Side-chain swaps in a minibinder against a DUF1579 domain-containing protein

The target is a DUF1579 domain-containing protein from Sphingomonadaceae.

Target sequence: MARRSHAFVAALLLIPATTQAAEPGTVAIPKAVLALEGCWLGRGSVMGKPVTLTIRAQPVALDAMLALDVESSALADANDRYAAHLIFGGTDKPHPITGFWADSFGGAFTAVGEGESRPDGFDIGYAYPDATFVNRWRIDGAQLTWEIVARDGANAEKAFASYTLRRTTCTPA

Starting binder sequence: MEVSDEEYEELLEEFKEELEELLEELEERGVGLFTVAGVYRALMMIFIMNRDSGGKPAFDLIEEIAEAPNEDEMLAILEEVA

The predicted pose of the binder on its target:
Amino acid sequence: MARRSHAFVAALLLIPATTQAAEPGTVAIPKAVLALEGCWLGRGSVMGKPVTLTIRAQPVALDAMLALDVESSALADANDRYAAHLIFGGTDKPHPITGFWADSFGGAFTAVGEGESRPDGFDIGYAYPDATFVNRWRIDGAQLTWEIVARDGANAEKAFASYTLRRTTCTPA
Amino acid sequence: MEVSDEEYEELLEEFKEELEELLEELEERGVGLFTVAGVYRALMMIFIMNRDSGGKPAFDLIEEIAEAPNEDEMLAILEEVA
């Protein structure tokens, strides 16, 4: 009488500790930032002098970041021009909003920003040890306001620029 | 030779006054708005980045920019200090 012995396989329960980095394109642009998407035309003041400007904002980097092309001219002299390329994004946390500022003054004056969402827009500061250039972006339907102040270590603020823009149709590149 | 916090704050106020005078002078000379705005931003950044020396490089640049004969030379000066 042959008897079979079956060795039962003891299941080794290895619970893998899986840590996964976020996949490219899985971190969304914050809603407060994405509200800038599209094209805008407006006027403002830089250091008390009137300007005109346009903004074109579109998703880049697999829809993880929003890029803005800002072009501006002095109202008094259309050949007195300024351009900036701003990039904003978020993280997989409620904050911060991160940003990069590059402009027509060249690569030596690029800046990294950190900010947060607000009910009707977002704030982002470009900080140095003793001063912050605080940008306030506010969107109300088809109207956009953008304010820039220099904030010192005592939280005193000096106005630098202020803009009011309205949505417009994007022109093909 | 590092400056104290109290001395730094005094130098920052002094620098802001000198910078404002420079910007008014540039405007009187007919310097374009965005060049004036660029000078303001760049010199403020350079001052703050040089806290340990009381912003001396930024004070020196006020003098150099004031002596520049035109906007192209002002912008070239700013590009060099990066």

All structures and outcomes here are computed predictions, untested by experiment.

1. With Tyr40Phe, the predicted affinity stays about level with that of the reference, the best design so far and at this point the starting binder. Tyr40, in the binder's second helix, lies against target Met47 and Phe160. Phenylalanine keeps both contacts and also reaches target Lys158, which suggests that the hydroxyl is dispensable. The swap is not retained.

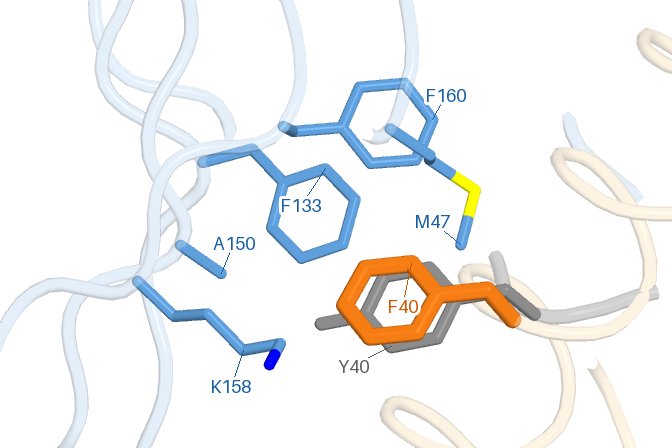
Tyr40Phe near target Met47, Lys158 and Phe160, with the old side chain gray, the new one orange and target residues blue. Dashes in these pictures mark polar contacts in a single prediction; only those that persist from model to model count as bonds in the text.

2. If the binder carries Tyr40Trp, it is expected to bind about as strongly as the reference. The larger ring still meets target Met47 and Phe160 and extends to Phe133. This hydrophobic patch appears to accept aromatic rings of different sizes without rewarding the extra bulk, and Tyr40 stays.

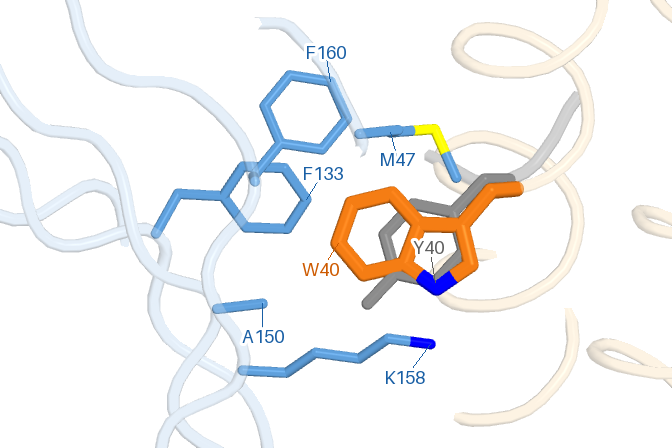
Tyr40Trp near target Met47, Phe133 and Phe160.

3. The Phe34Leu/Ile48Met mutant falls far short of the reference in the predictions. Both positions lie in the second helix. Phe34 nestles among target Val51, Ser72, Ser73, Asp80, Arg81 and Tyr82, with a backbone hydrogen bond to Asp80, while Ile48 rests on target Tyr128, Pro129 and Asp130. The mutant cannot be placed reliably on the target, and this pair alone does not reveal which swap is responsible. Both are dropped.

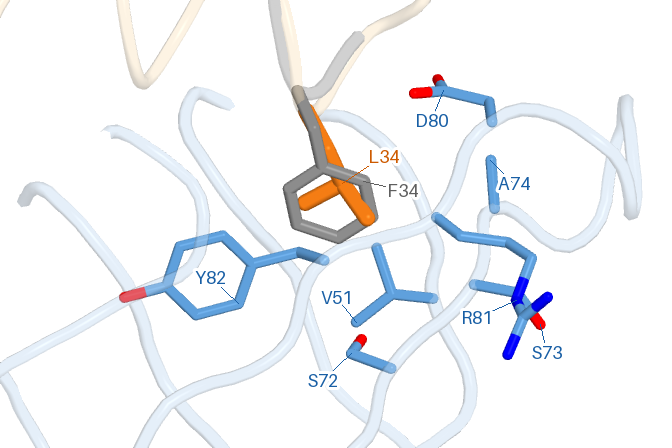
The Phe34Leu swap among target Val51, Ser72, Asp80 and Tyr82.

4. With Phe34Ile, the computed affinity drops steeply, and again no dependable binding arrangement emerges. Isoleucine is hydrophobic, but it is shorter than phenylalanine and branches next to the backbone. It may be unable to reach into the pocket between target Val51 and Tyr82, so Phe34 remains.

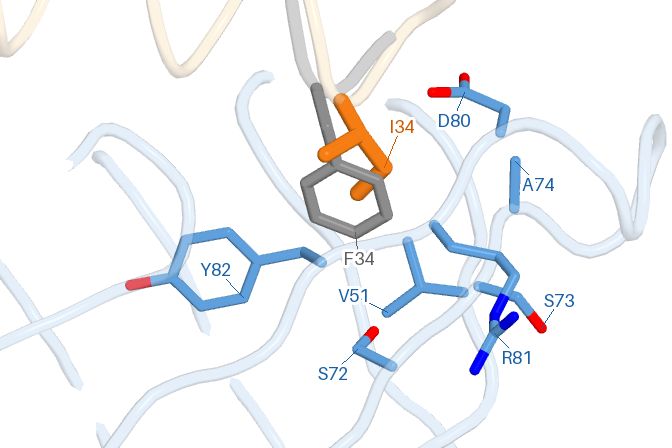
Phe34Ile among target Val51, Ser72, Asp80 and Tyr82.

5. Given Phe34Leu alone, the binder is predicted to bind far less strongly, and its position on the target is uncertain. This swap is therefore enough to account for the loss in mutant 3, leaving the effect of Ile48Met unknown. Leucine, like isoleucine, is short and branched, so the pocket seems to require a particular reach and shape as well as hydrophobicity. The reference is unchanged.

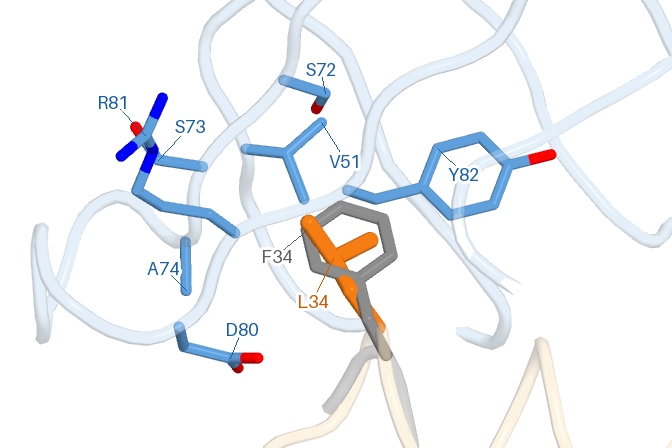
Phe34Leu among target Val51, Ser73, Arg81 and Tyr82.

6. The Phe34Lys/Tyr40Lys mutant is modelled as much poorer than the reference, with no trustworthy placement on the target. It puts a positive charge in place of both the ring in the target's Val51 pocket and the ring on its Met47 and Phe160. Burying charge at either site is plausibly costly, although the two effects cannot be separated. Neither swap is kept.

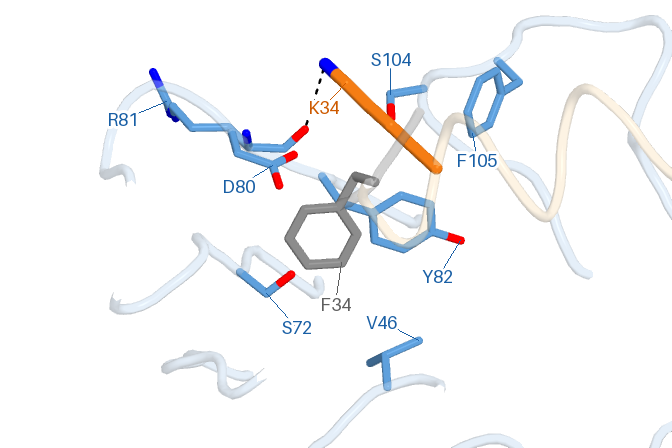
The Phe34Lys swap near target Val46, Asp80, Tyr82 and Phe105.

7. With Ala42Asn/Glu79Ala, the predicted affinity rises. Position 42, in the second helix, touches target Phe109 both as alanine and as asparagine. Position 79, in the fourth helix, has no persistent target contact before or after. The contacts thus leave the gain unexplained, and neither swap can be credited separately. Both enter the new reference.

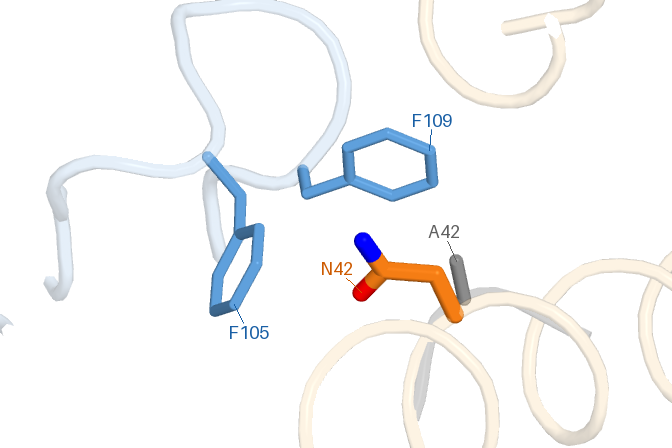
The Ala42Asn swap beside target Phe105 and Phe109.

8. If Ala82Arg is introduced, the binder is expected to bind about as strongly as before. Ala82, the binder's last residue, sits against target Ala108 and Phe109, whereas arginine finds no lasting partner. This terminal contact probably contributes little, and the alanine is left in place.

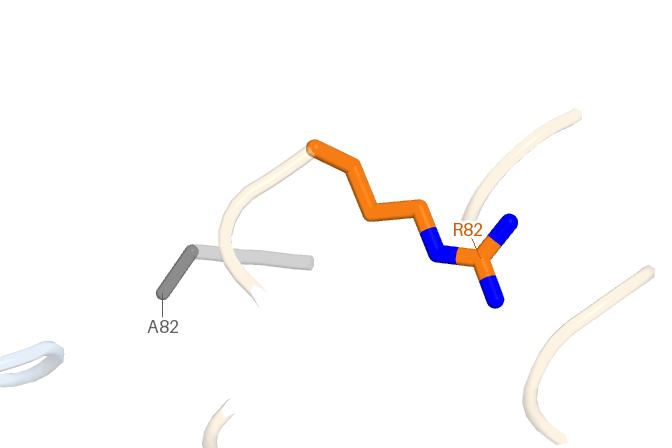
Ala82Arg, with the old binder laid onto the new pose and no target residue close enough to draw.

9. The Glu20Gln/Met45Leu mutant performs much like the reference in the predictions. In the first helix, Glu20 forms a salt bridge with target Lys158, which the neutral glutamine only grazes. In the second, Met45 contacts target Phe109 and Tyr128, and leucine keeps only Tyr128. Neither lost interaction appears essential, but the pair offers no advantage and is set aside.

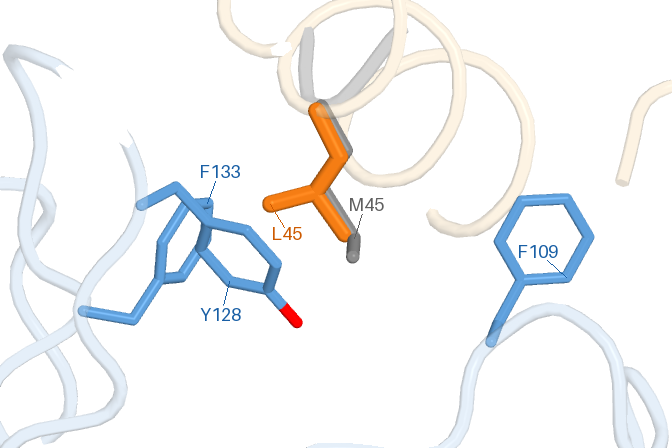
The Met45Leu swap near target Phe109, Tyr128 and Phe133.

10. With Leu23Phe/Val36Ile, the computed affinity falls. Leu23 in the first helix and Val36 in the second each brush target Met47. Phe23 settles against that methionine, while Ile36 has no stable target contact. Elsewhere, binder Met45 gains target Phe133, but the salt bridge from binder Glu20 to target Lys158 is lost, as is the contact of binder Ile48 with target Tyr128. The added bulk may shift the helices unfavorably, though neither swap can be singled out. Both are discarded.

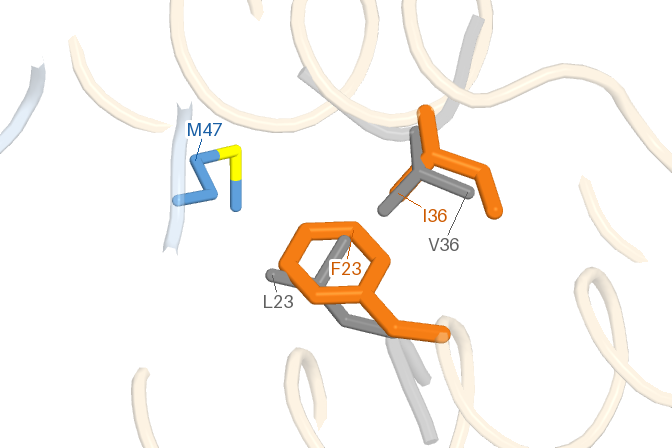
Leu23Phe/Val36Ile beside target Met47.

11. If the binder takes Gly38Phe, it is predicted to bind far more strongly. Gly38, in the second helix, has no side chain and scarcely meets target Phe105. The new ring lies against both Phe105 and Phe109 of the target, probably covering an aromatic surface that was left underused. Replacing glycine may also steady the helix. Other contacts adjust, with binder Leu12, Phe34 and Ala37 gaining target Asp152, Ala74 and Met47, respectively. The gain comes despite binder Phe34 losing its backbone hydrogen bond to target Asp80 and binder Ile48 leaving target Tyr128 and Pro129. This mutant becomes the reference.

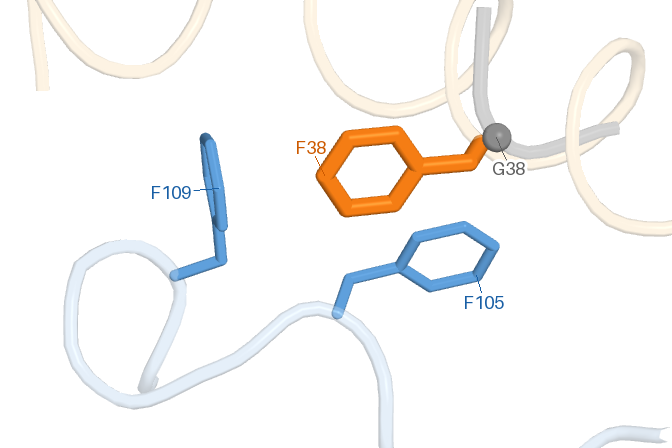
Gly38Phe beside target Phe105 and Phe109.

12. The Leu78Pro mutant fares far worse than the reference in the predictions. Leu78 supports target Phe109 from the binder's fourth helix, and the proline version yields no credible complex. Proline lacks a backbone amide hydrogen and tends to disrupt helices, so the loss may reflect a distorted binder as well as a missing hydrophobic contact. Leu78 is retained.

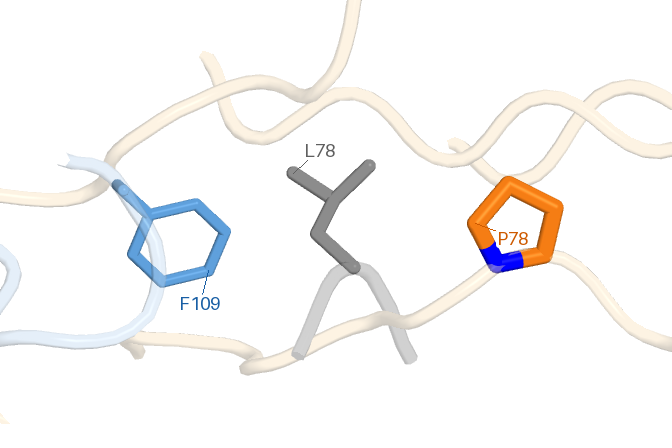
Leu78Pro near target Phe109, with the mutant laid onto the earlier design's pose.

13. With Arg41Val, the modelled affinity declines. Arg41, in the second helix, forms a salt bridge with target Asp103 and leans on target Phe133. Valine keeps Phe133 and adds Phe160, but cannot pair with the aspartate. Binder Leu12 and Lys16 also let go of target Asp152, and binder Tyr40 leaves target Phe133. New contacts from binder Leu33, Met45 and Ile48 do not make up the difference. The long, charged side chain seems to help hold the binder in register, and Arg41 stays.

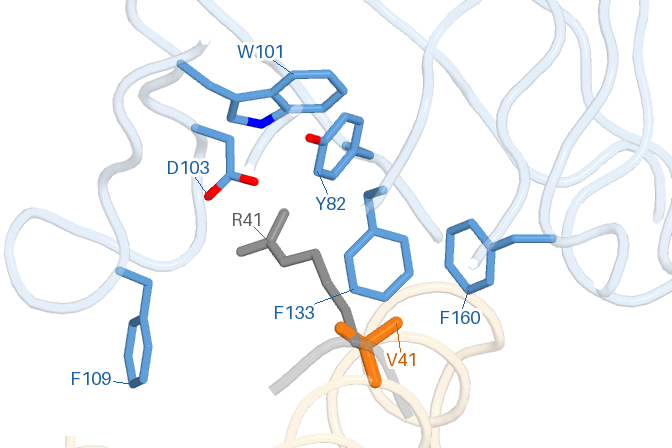
Arg41Val near target Asp103, Phe133 and Phe160.

14. Given Phe34Met, the binder is expected to bind more strongly. Methionine keeps the contacts with target Val51, Ser72, Ser73, Asp80, Arg81 and Tyr82, gives up Ala74 and Phe105, and restores the backbone hydrogen bond to Asp80. Binder Met45 also gains target Ala127. Longer than leucine or isoleucine, unbranched, and uncharged unlike lysine, methionine may fill the pocket while letting the backbone settle. It is tested only alongside binder Phe38, Asn42 and Ala79, so its advantage could depend on that setting. The swap joins the reference.

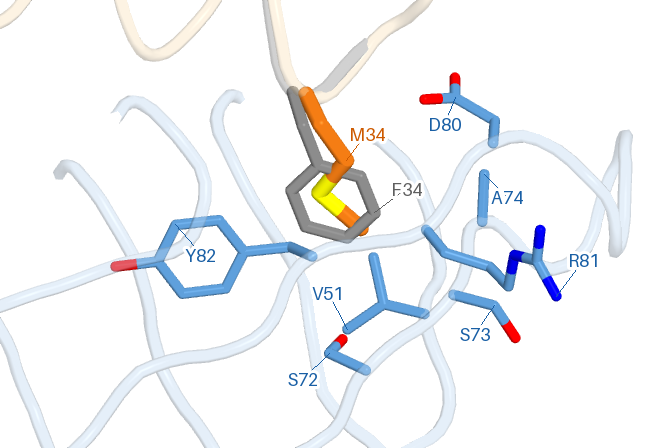
Phe34Met among target Val51, Ser72, Asp80 and Tyr82.

15. The Leu12Lys mutant trails the reference by a wide margin in the predictions. Leu12, in the first helix, rests against target Asp152. Lysine keeps that contact and adds a salt bridge, while binder Met44 moves from target Asp152 to Phe133. These contacts do not readily explain so large a loss. Leucine may help the binder's helices pack together, a role that an exposed charge pair would not replace. The swap is rejected.

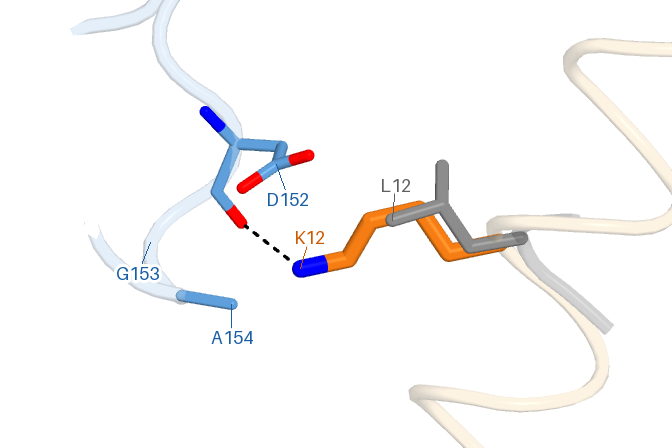
Leu12Lys beside target Asp152, Gly153 and Ala154.

16. With Glu9Gln, the predicted affinity remains about where it was. Neither side chain at this first-helix position holds a consistent contact with the target, so removing the charge appears to matter little. Glu9 is kept.

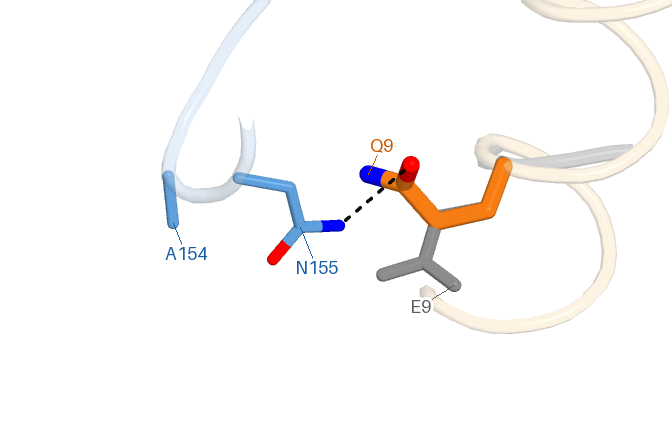
Glu9Gln near target Ala154 and Asn155.

The best design overall is mutant 14, which carries Phe34Met/Gly38Phe/Ala42Asn/Glu79Ala. It is predicted to bind far better than the starting binder, with a confidently modelled interface.

Final binder sequence: MEVSDEEYEELLEEFKEELEELLEELEERGVGLMTVAFVYRNLMMIFIMNRDSGGKPAFDLIEEIAEAPNEDEMLAILAEVA

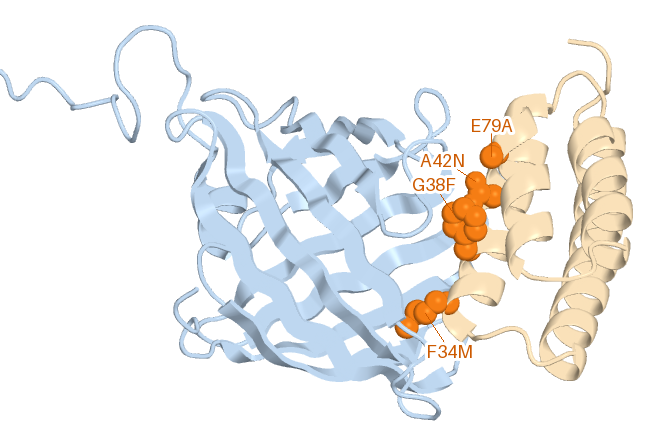
The whole final complex, with the target pale blue, the binder pale orange and the side chains that differ from the start as orange spheres.

The predictions favor a binder whose second helix carries most of the interface. Position 34 calls for an uncharged side chain with enough reach for the pocket around target Val51 and Tyr82, with methionine preferred to phenylalanine in the improved design. Position 38 benefits greatly from phenylalanine against target Phe105 and Phe109, a surface also covered by binder Asn42, Leu75, Leu78, Ala79 and Ala82 in the final model. Position 40 accepts any of the aromatic rings tried against target Met47 and Phe160, and position 41 favors arginine paired with target Asp103. In the first helix, leucine is preferred at position 12, next to target Asp152.

The same predictions argue against short branched residues at binder position 34, paired lysines at 34 and 40, joint enlargement of 23 and 36, valine at 41, proline at 78 and lysine at 12. An added contact, even a salt bridge, does not by itself bring a higher predicted affinity.